# Side-chain preferences of a nanobody modeled against a DinB superfamily protein

The surface that the nanobody covers on its target, a DinB superfamily protein from Chitinophagaceae, is built from helices and neighboring loops, and mixes aliphatic side chains and tyrosines with charged groups. All structures and binding effects described here are computed, and none has been tested by experiment.

Target sequence: MKPDVFTTILVRDLNKLKAELNAYFNESSIWQVLPGTTNSAGNLALHLVGNLNHYIGHVLGKSGYQRQRDKEFSLKDVPRKEIILAIDYTADLVKRVMDELSEADLEQPFPEKYGDEIVLTGYFLVHLCSHAAYHIGQVNYHRRLLHYIPA

Starting nanobody: DVQLVESGGGLVQPGGSLRLSCAASGRTLDDYPMGWFRQAPGKAREFVVAILWLNIIKDAVSLEGRFTISRDNAKNTVYLQINSLRPEDTAVYYCASRRGPSLSGPPGESEYDYWGQGTLVTVSS

Predicted complex (target, then binder):
């Protein structure tokens, strides 16, 4: 499996996340928390940015990124355009880091544990793709529910 | 008031590495965008790299990832790691900070309110 498969999937999905955020009729709705849930779409977007910058940027790419995971979930009312720019910067980072990986690198242990286990880097990258798609799905439903709830 | 003091400049060989420091006083840095700029002799000051809200990093594409920014909140210090140094990296390097904690991360000097005095990096030929 060539590393550029992960670039293709992640960049496609990051572009989808931007499209979802831009589709909100009211920017403030991005930060609403729906009944029965704990996270707004804004916080989920910040979480994906932090997640990918940590694992692809810091761990694989040595970017120097220092994750503030608590702030991914506690920040509120970040302007939409700033989130979009952060997603763009993250996509550029993904492209740059993945371009420097080889197929052999995918067969090496990932430097951080997945839960309590050490997994191969290729396996961890599949997890990152799955994780991103999961949260983007949550953003999509968050937006759809808010757009159909009567005033 | 906010003061920024750069250090770590000096003379280095091509292909070498150098780490610059920017110590801040008068505020904690962890909520504020910080940037590194440089000015070569006879040239305009140019953007190198920034660390933004949530520690998102934006670097100048032309520098090909050779410049890495990091932050140590316990020491209230920002670092610039410069790798694979080239003679054209010779410049005075400036640390800068924004007044407000939230900022989209354009590379423009006008987005930064506080500036250090600079530290000289010379890469011998």
């Amino acid at each position: 499996m060539k590393p550029d498969v992960f670039t293709t999937i992640l960049v496609r999905d990051l572009n989808k996340l931007k499209a979802e955020l831009n589709a909100y009729f009211n920017e403030s709705s991005i930060w609403q928390v729906l009944p029965g849930t704990t996270n707004s779409a804004g916080n989920l977007a910040l979480h994906l940015v932090g997640n990918l910058n940590h694992y692809i940027g810091h761990v694989l790419g040595k970017s120097g990124y220092q994750r503030q995971r608590d702030k991914e979930f506690s920040l509120k009312d970040v302007p939409r355009k700033e989130i979009i720019l952060a997603i763009d910067y993250t996509a550029d980072l993904v492209k740059r880091v993945m371009d420097e990986l080889s197929e052999a690198d995918l067969e090496q242990p990932f430097p951080e544990k997945y839960g309590d286990e050490i997994v191969l880097t290729g396996y961890f990258l599949v997890h990152l793709c799955s994780h991103a798609a999961y949260h983007i799905g949550q953003v999509n439903y968050h937006r759809r529910l808010l757009h159909y709830i009567p005033a | 008031d906010v003061q920024l003091v750069e250090s770590g400049g000096g003379l280095v060989q091509p292909g070498g590495s150098l780490r610059l420091s920017c110590a801040a006083s008068g505020r904690t840095l962890d909520d504020y965008p910080m940037g590194w700029f440089r000015q070569a002799p006879g040239k305009a000051r140019e953007f190198v790299v920034a660390i933004l809200w949530l520690n998102i990093i934006k670097d100048a594409v032309s520098l090909e990832g050779r410049f890495t920014i990091s932050r140590d909140n316990a020491k209230n210090t920002v670092y610039l790691q410069i790798n694979s140094l080239r003679p054209e990296d010779t410049a005075v390097y400036y640390c800068a900070s924004r007044r407000g904690p939230s900022l989209s991360g354009p590379p423009g000097e006008s987005e930064y309110d506080y500036w250090g005095q600079g530290t000289l990096v010379t890469v011998s030929s």

Numbering runs sequentially along each chain and follows no antibody scheme. At the start, the binder's CDR2 lies across target L46, V49, Y65, L75, V78 and Y89. Binder D31 and D59 form salt bridges with target K71 and R96, respectively, and the backbone of framework R71 hydrogen-bonds to target Q66. Each trial alters the baseline, meaning the best design so far, and is compared with it.

## Trial 1: L54V

Binder L54, in CDR2, rests against target K71 and E72 and makes a backbone hydrogen bond to Y65. With L54V, predicted affinity is lower, and the baseline stands. The variant cannot be placed reliably on the target. Valine is shorter than leucine and branches next to the backbone, so it may lose reach or disturb the hydrogen bond.

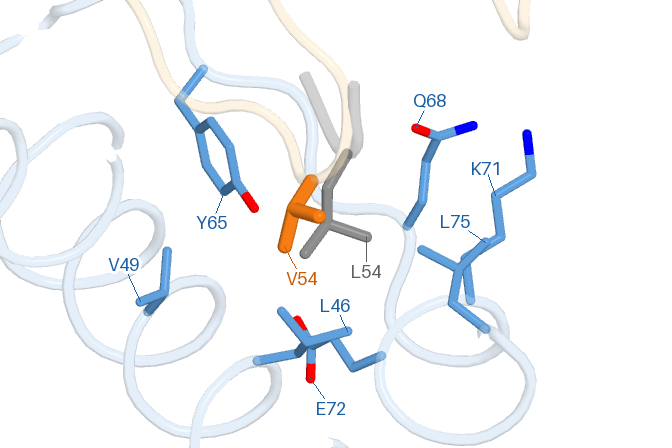
L54V, overlaid on the baseline pose near target Y65, K71 and E72, with the old side chain gray, the new one orange and target residues blue. Dashes in these pictures mark polar contacts in a single prediction; the text follows the consensus of the predictions, so the two can differ.

## Trial 2: L54I/I57N

L54I revisits the leucine beside target K71 and E72, while I57N replaces a CDR2 isoleucine lying against target G64 and Y65. The pair underperforms in silico and is dropped. No dependable pose emerges. Isoleucine shares valine's early branching, which may suit position 54 poorly, but the polar asparagine could equally be responsible.

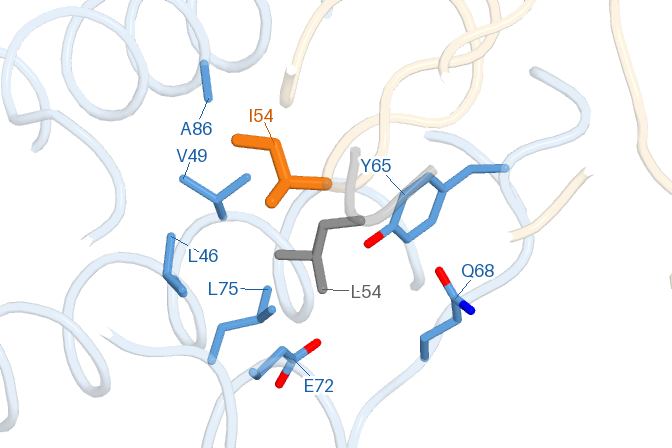
L54I, overlaid on the baseline pose among target L46, Y65, E72 and L75.

## Trial 3: K58M/G105V

Binder K58 leans on target Y89, and G105, in CDR3, only grazes L85 and Y89. K58M/G105V leaves predicted affinity about the same, so the baseline is retained. M58 just brushes Y89, and V105 just brushes L85. Elsewhere, binder W53 trades target L75 for I83, binder L54 picks up L75, and binder I57 loses Y65. These shifts may roughly cancel.

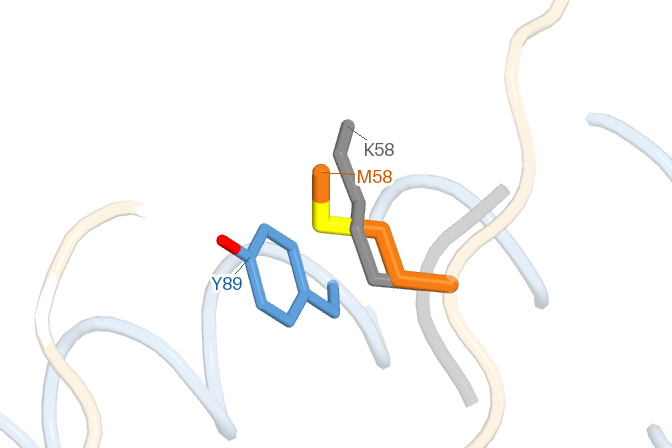
K58M beside target Y89.

## Trial 4: I57H

I57H places an imidazole ring where the binder's isoleucine meets target G64 and Y65. The variant is predicted to bind more weakly and is set aside. Its position on the target is uncertain. A flat, polar ring may cover this stretch of loop less well than an aliphatic side chain does.

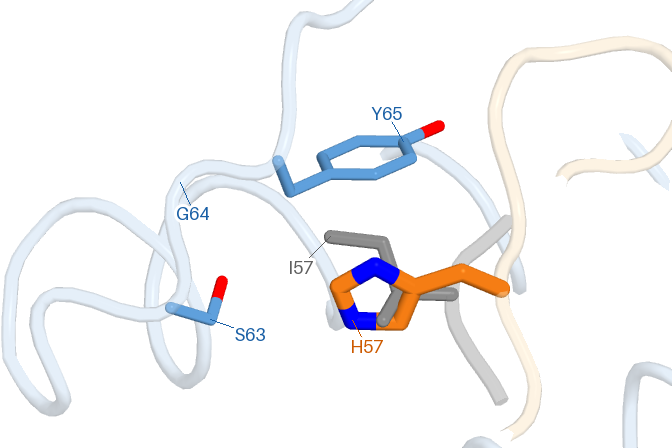
I57H next to target S63, G64 and Y65.

## Trial 5: S104Q

Binder S104, in CDR3, makes only glancing contact with target K81, E82 and L85. S104Q is expected to reduce affinity and is not kept. The model settles on no clear arrangement. Although glutamine can form hydrogen bonds, its extra length may be hard to accommodate so near the target helix.

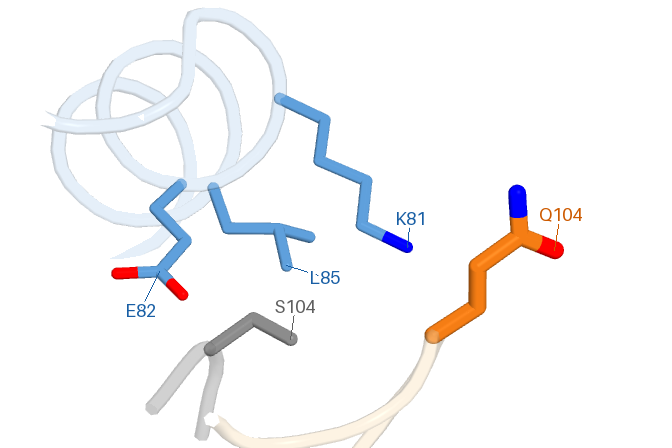
S104Q, overlaid on the baseline pose beside target K81, E82 and L85.

## Trial 6: D30S/I57V

D30S removes a CDR1 charge at the fringe of target Q68 and K71, and I57V shortens the side chain against target G64 and Y65. Predicted affinity is lower, leaving the baseline in place. The complex is poorly defined. Either weaker attraction to the lysine or reduced nonpolar coverage could contribute, and the two cannot be separated.

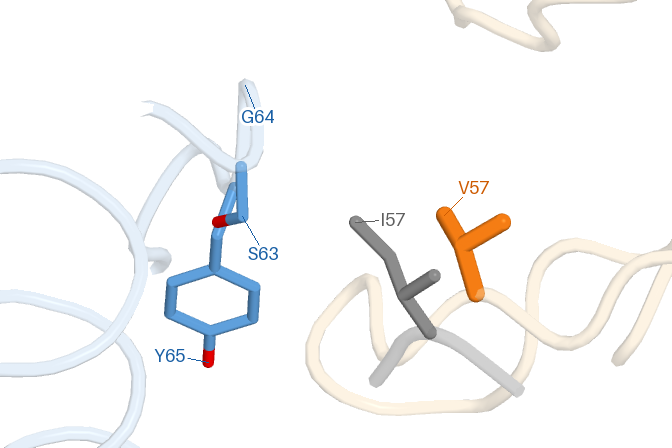
I57V alongside target S63, G64 and Y65.

## Trial 7: I57T/L103I

I57T introduces a hydroxyl beside target G64 and Y65, while L103I reshapes a CDR3 residue that scarcely reaches target E82. This combination underperforms in silico and is discarded. It yields no trustworthy pose. Every replacement of I57 has now accompanied a decline, suggesting that isoleucine's size and nonpolar character suit this baseline, although only histidine was tried alone.

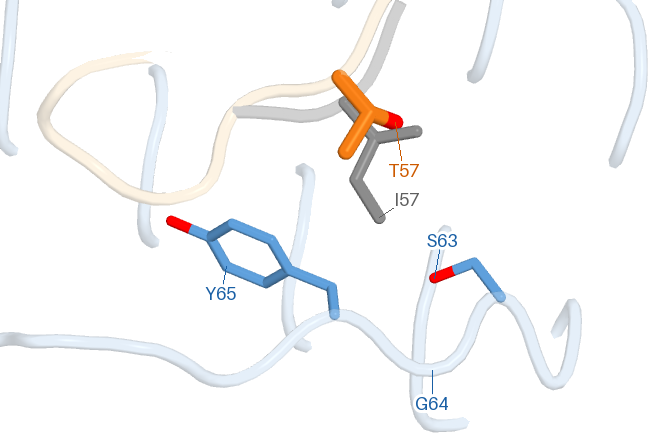
I57T near target S63, G64 and Y65.

## Trial 8: G105I

G105I adds a branched side chain where the binder's glycine skims target L85 and Y89. The design is predicted to bind more weakly, and glycine stays. Its placement is unresolved. Since valine was tolerated alongside K58M, glycine is apparently not essential, but the larger isoleucine may exceed the available room.

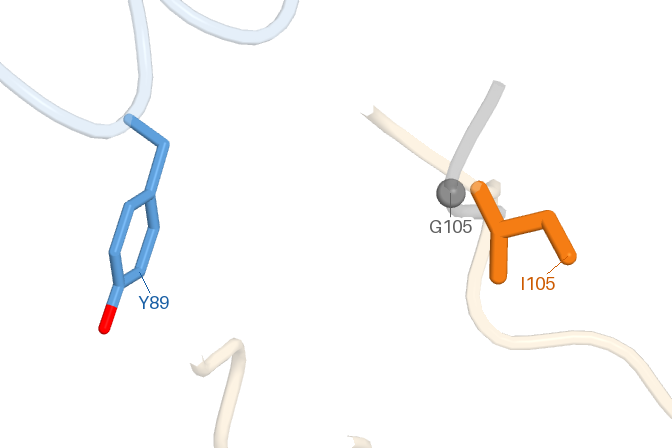
G105I beside target Y89.

## Trial 9: L103Q

Binder L103 has only marginal contact with target E82. L103Q is expected to enhance affinity and becomes the new baseline. The glutamine likewise makes little contact with E82, while binder K58 gains a salt bridge to target D92 and binder N55 loses its packing against target Q68. A polar amide may be more comfortable than leucine near a carboxylate, but the local contacts do not explain the gain.

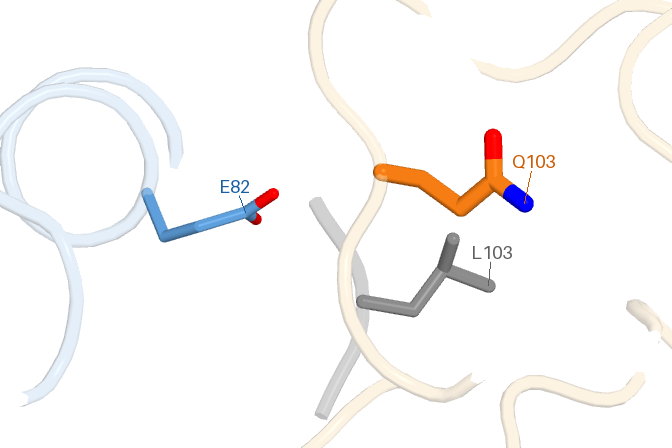
L103Q next to target E82.

## Trial 10: L52Y

Binder L52, in CDR2, sits against target Y89. With L52Y, predicted affinity is lower, so the L103Q baseline holds. No convincing complex is obtained. Two tyrosines can stack in principle, but the larger, stiffer ring may not fit where binder I56 and K58 also gather around Y89.

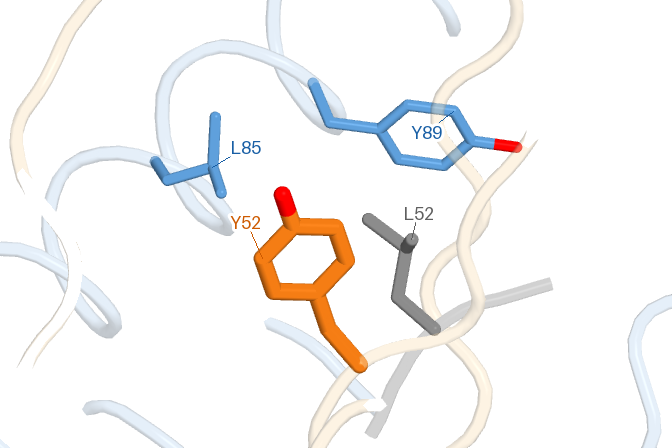
L52Y near target L85 and Y89.

## Trial 11: W53L/P101K

In the current baseline, binder W53 spans target L46, V78, E82 and A86, whereas P101, in CDR3, has no persistent target contact. W53L/P101K is predicted to bind much more tightly, and both substitutions join the baseline.

L53 retains only V78, and K101 makes no lasting contact. Binder L54, however, now reaches target L46 and L75, and binder I56 gains Y65. Lost are the contact of binder I57 with Y65, the salt bridge from binder K58 to D92, and a backbone hydrogen bond from binder G105 to Y89. Removing the bulky indole may let CDR2 settle against the nonpolar surface, while replacing proline may relax CDR3. Neither substitution can be credited alone.

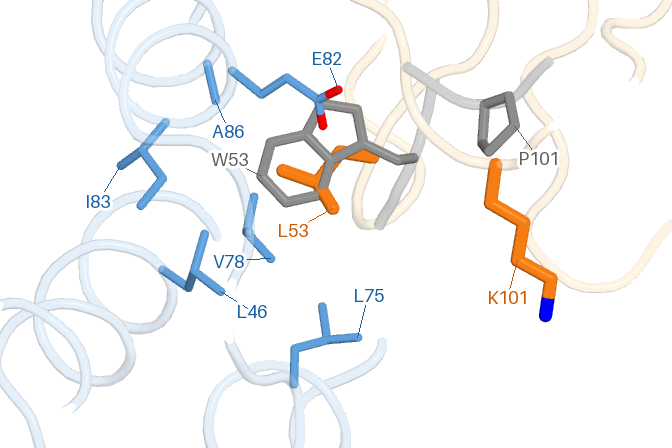
W53L/P101K, with target L46, L75, V78, E82, I83 and A86.

## Trial 12: I56A

Binder I56, in CDR2, nestles among target V49, N53, Y65 and Y89. Trimming it with I56A is expected to reduce affinity sharply, and the baseline is unchanged. The variant has no well-defined binding mode. A methyl group probably leaves this largely hydrophobic recess unfilled, pointing to isoleucine as an anchor.

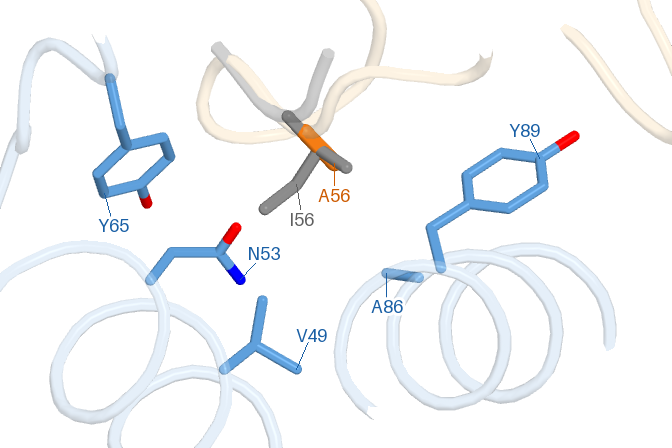
I56A among target V49, N53, Y65 and Y89.

## Trial 13: N55Q

Binder N55 hydrogen-bonds to the backbone of target Q66, and N55Q extends its side chain by one methylene. Predicted affinity is far lower, so asparagine remains. The pose becomes uncertain. A backbone partner has little freedom to adjust, and the longer side chain may therefore carry the same amide out of register.

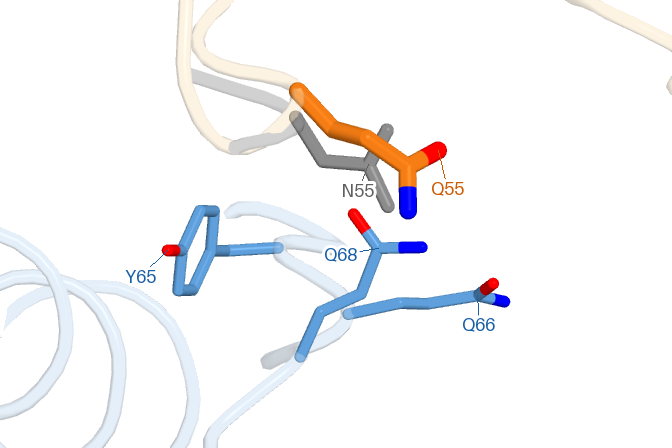
N55Q beside target Y65, Q66 and Q68.

## Trial 14: K58Q/S104A

K58Q neutralizes the lysine against target Y89, and S104A removes the hydroxyl from a residue whose backbone now hydrogen-bonds to target K81. The pair underperforms in silico by a wide margin and is not adopted. Q58 both contacts and hydrogen-bonds to Y89, while A104 rests against target E82 without the K81 bond. That loss may matter, but the contacts hardly explain so large a decline, and neither substitution is isolated.

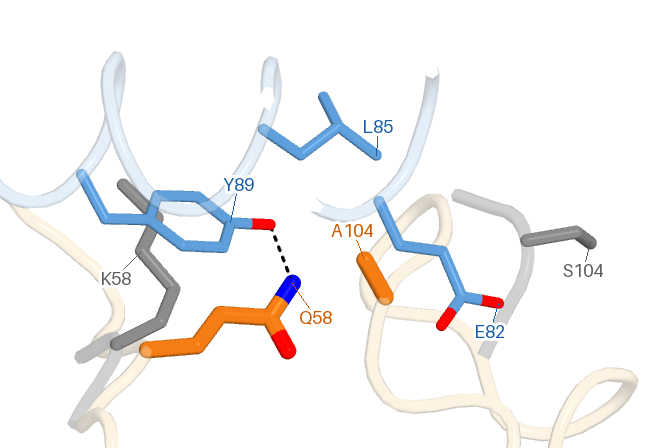
K58Q/S104A near target E82, L85 and Y89, with the previous binder overlaid on the new pose.

## Trial 15: S104H

S104H replaces the same serine, with its backbone bond to target K81, by a ring. The variant is predicted to bind more weakly and is passed over. H104 lacks that bond and only brushes target E82. Together with the glutamine and alanine variants, this suggests that a small, polar side chain helps position the CDR3 backbone.

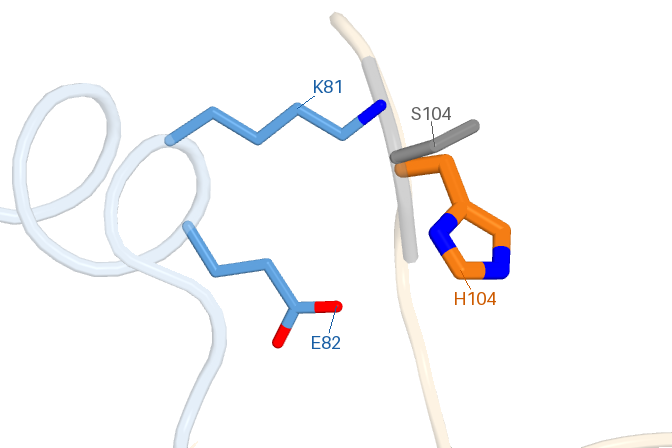
S104H near target K81 and E82.

## Trial 16: S102Y

Binder S102, in CDR3, hydrogen-bonds to target E82. S102Y outperforms the baseline in silico and is carried forward. The tyrosine gives up that bond and lies across target V78, P79 and E82. Its broad ring probably buries enough nonpolar surface to outweigh a hydrogen bond for which water can compete.

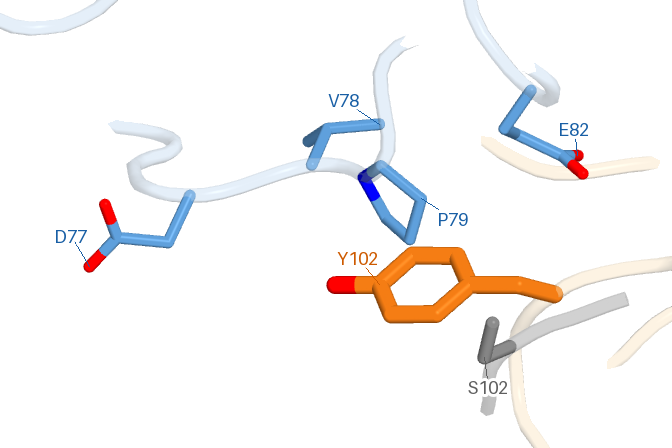
S102Y with target D77, V78, P79 and E82.

## The resulting design

The best design overall carries W53L/P101K/S102Y/L103Q. It is predicted to bind much more tightly than the starting nanobody, although confidence in its modeled interface is only moderate.

Final nanobody: DVQLVESGGGLVQPGGSLRLSCAASGRTLDDYPMGWFRQAPGKAREFVVAILLLNIIKDAVSLEGRFTISRDNAKNTVYLQINSLRPEDTAVYYCASRRGKYQSGPPGESEYDYWGQGTLVTVSS

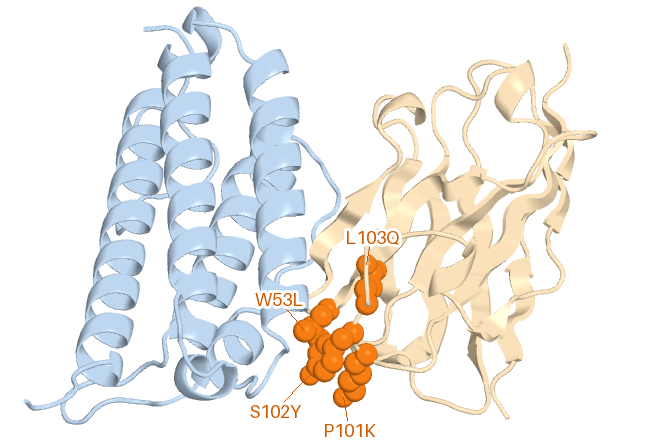
The whole final complex, with the target pale blue, the binder pale orange and the side chains that differ from the start as orange spheres.

## What the target wants from a binder

The predictions favor a CDR2 of medium-sized aliphatic residues. Binder I56 fills the space among target V49, Y65 and Y89, and binder L54 covers target L46, K71, E72 and L75 while its backbone bonds to Y65. Leucine suits position 52, against target Y89, and position 53, against L75 and V78, though the latter was tested only with P101K. Position 55 favors asparagine's short amide, directed at the backbone of target Q66.

In CDR3, the models prefer tyrosine at 102 over target V78 and P79, glutamine at 103 and serine at 104. The backbones of the last two bond to target E82 and K81, respectively. Binder K58 and P107 add contact with target Y89. The salt bridges from binder D31 and D59 to target K71 and R96 persist, but were never probed directly.

The predictions argue against shrinking position 56, lengthening 55, placing an early-branching side chain at 54, or adding bulk such as tyrosine at 52, glutamine or histidine at 104 and isoleucine at 105. They also favor leaving binder I57 alone, although it was varied only in the starting design and makes no steady contact in the final one.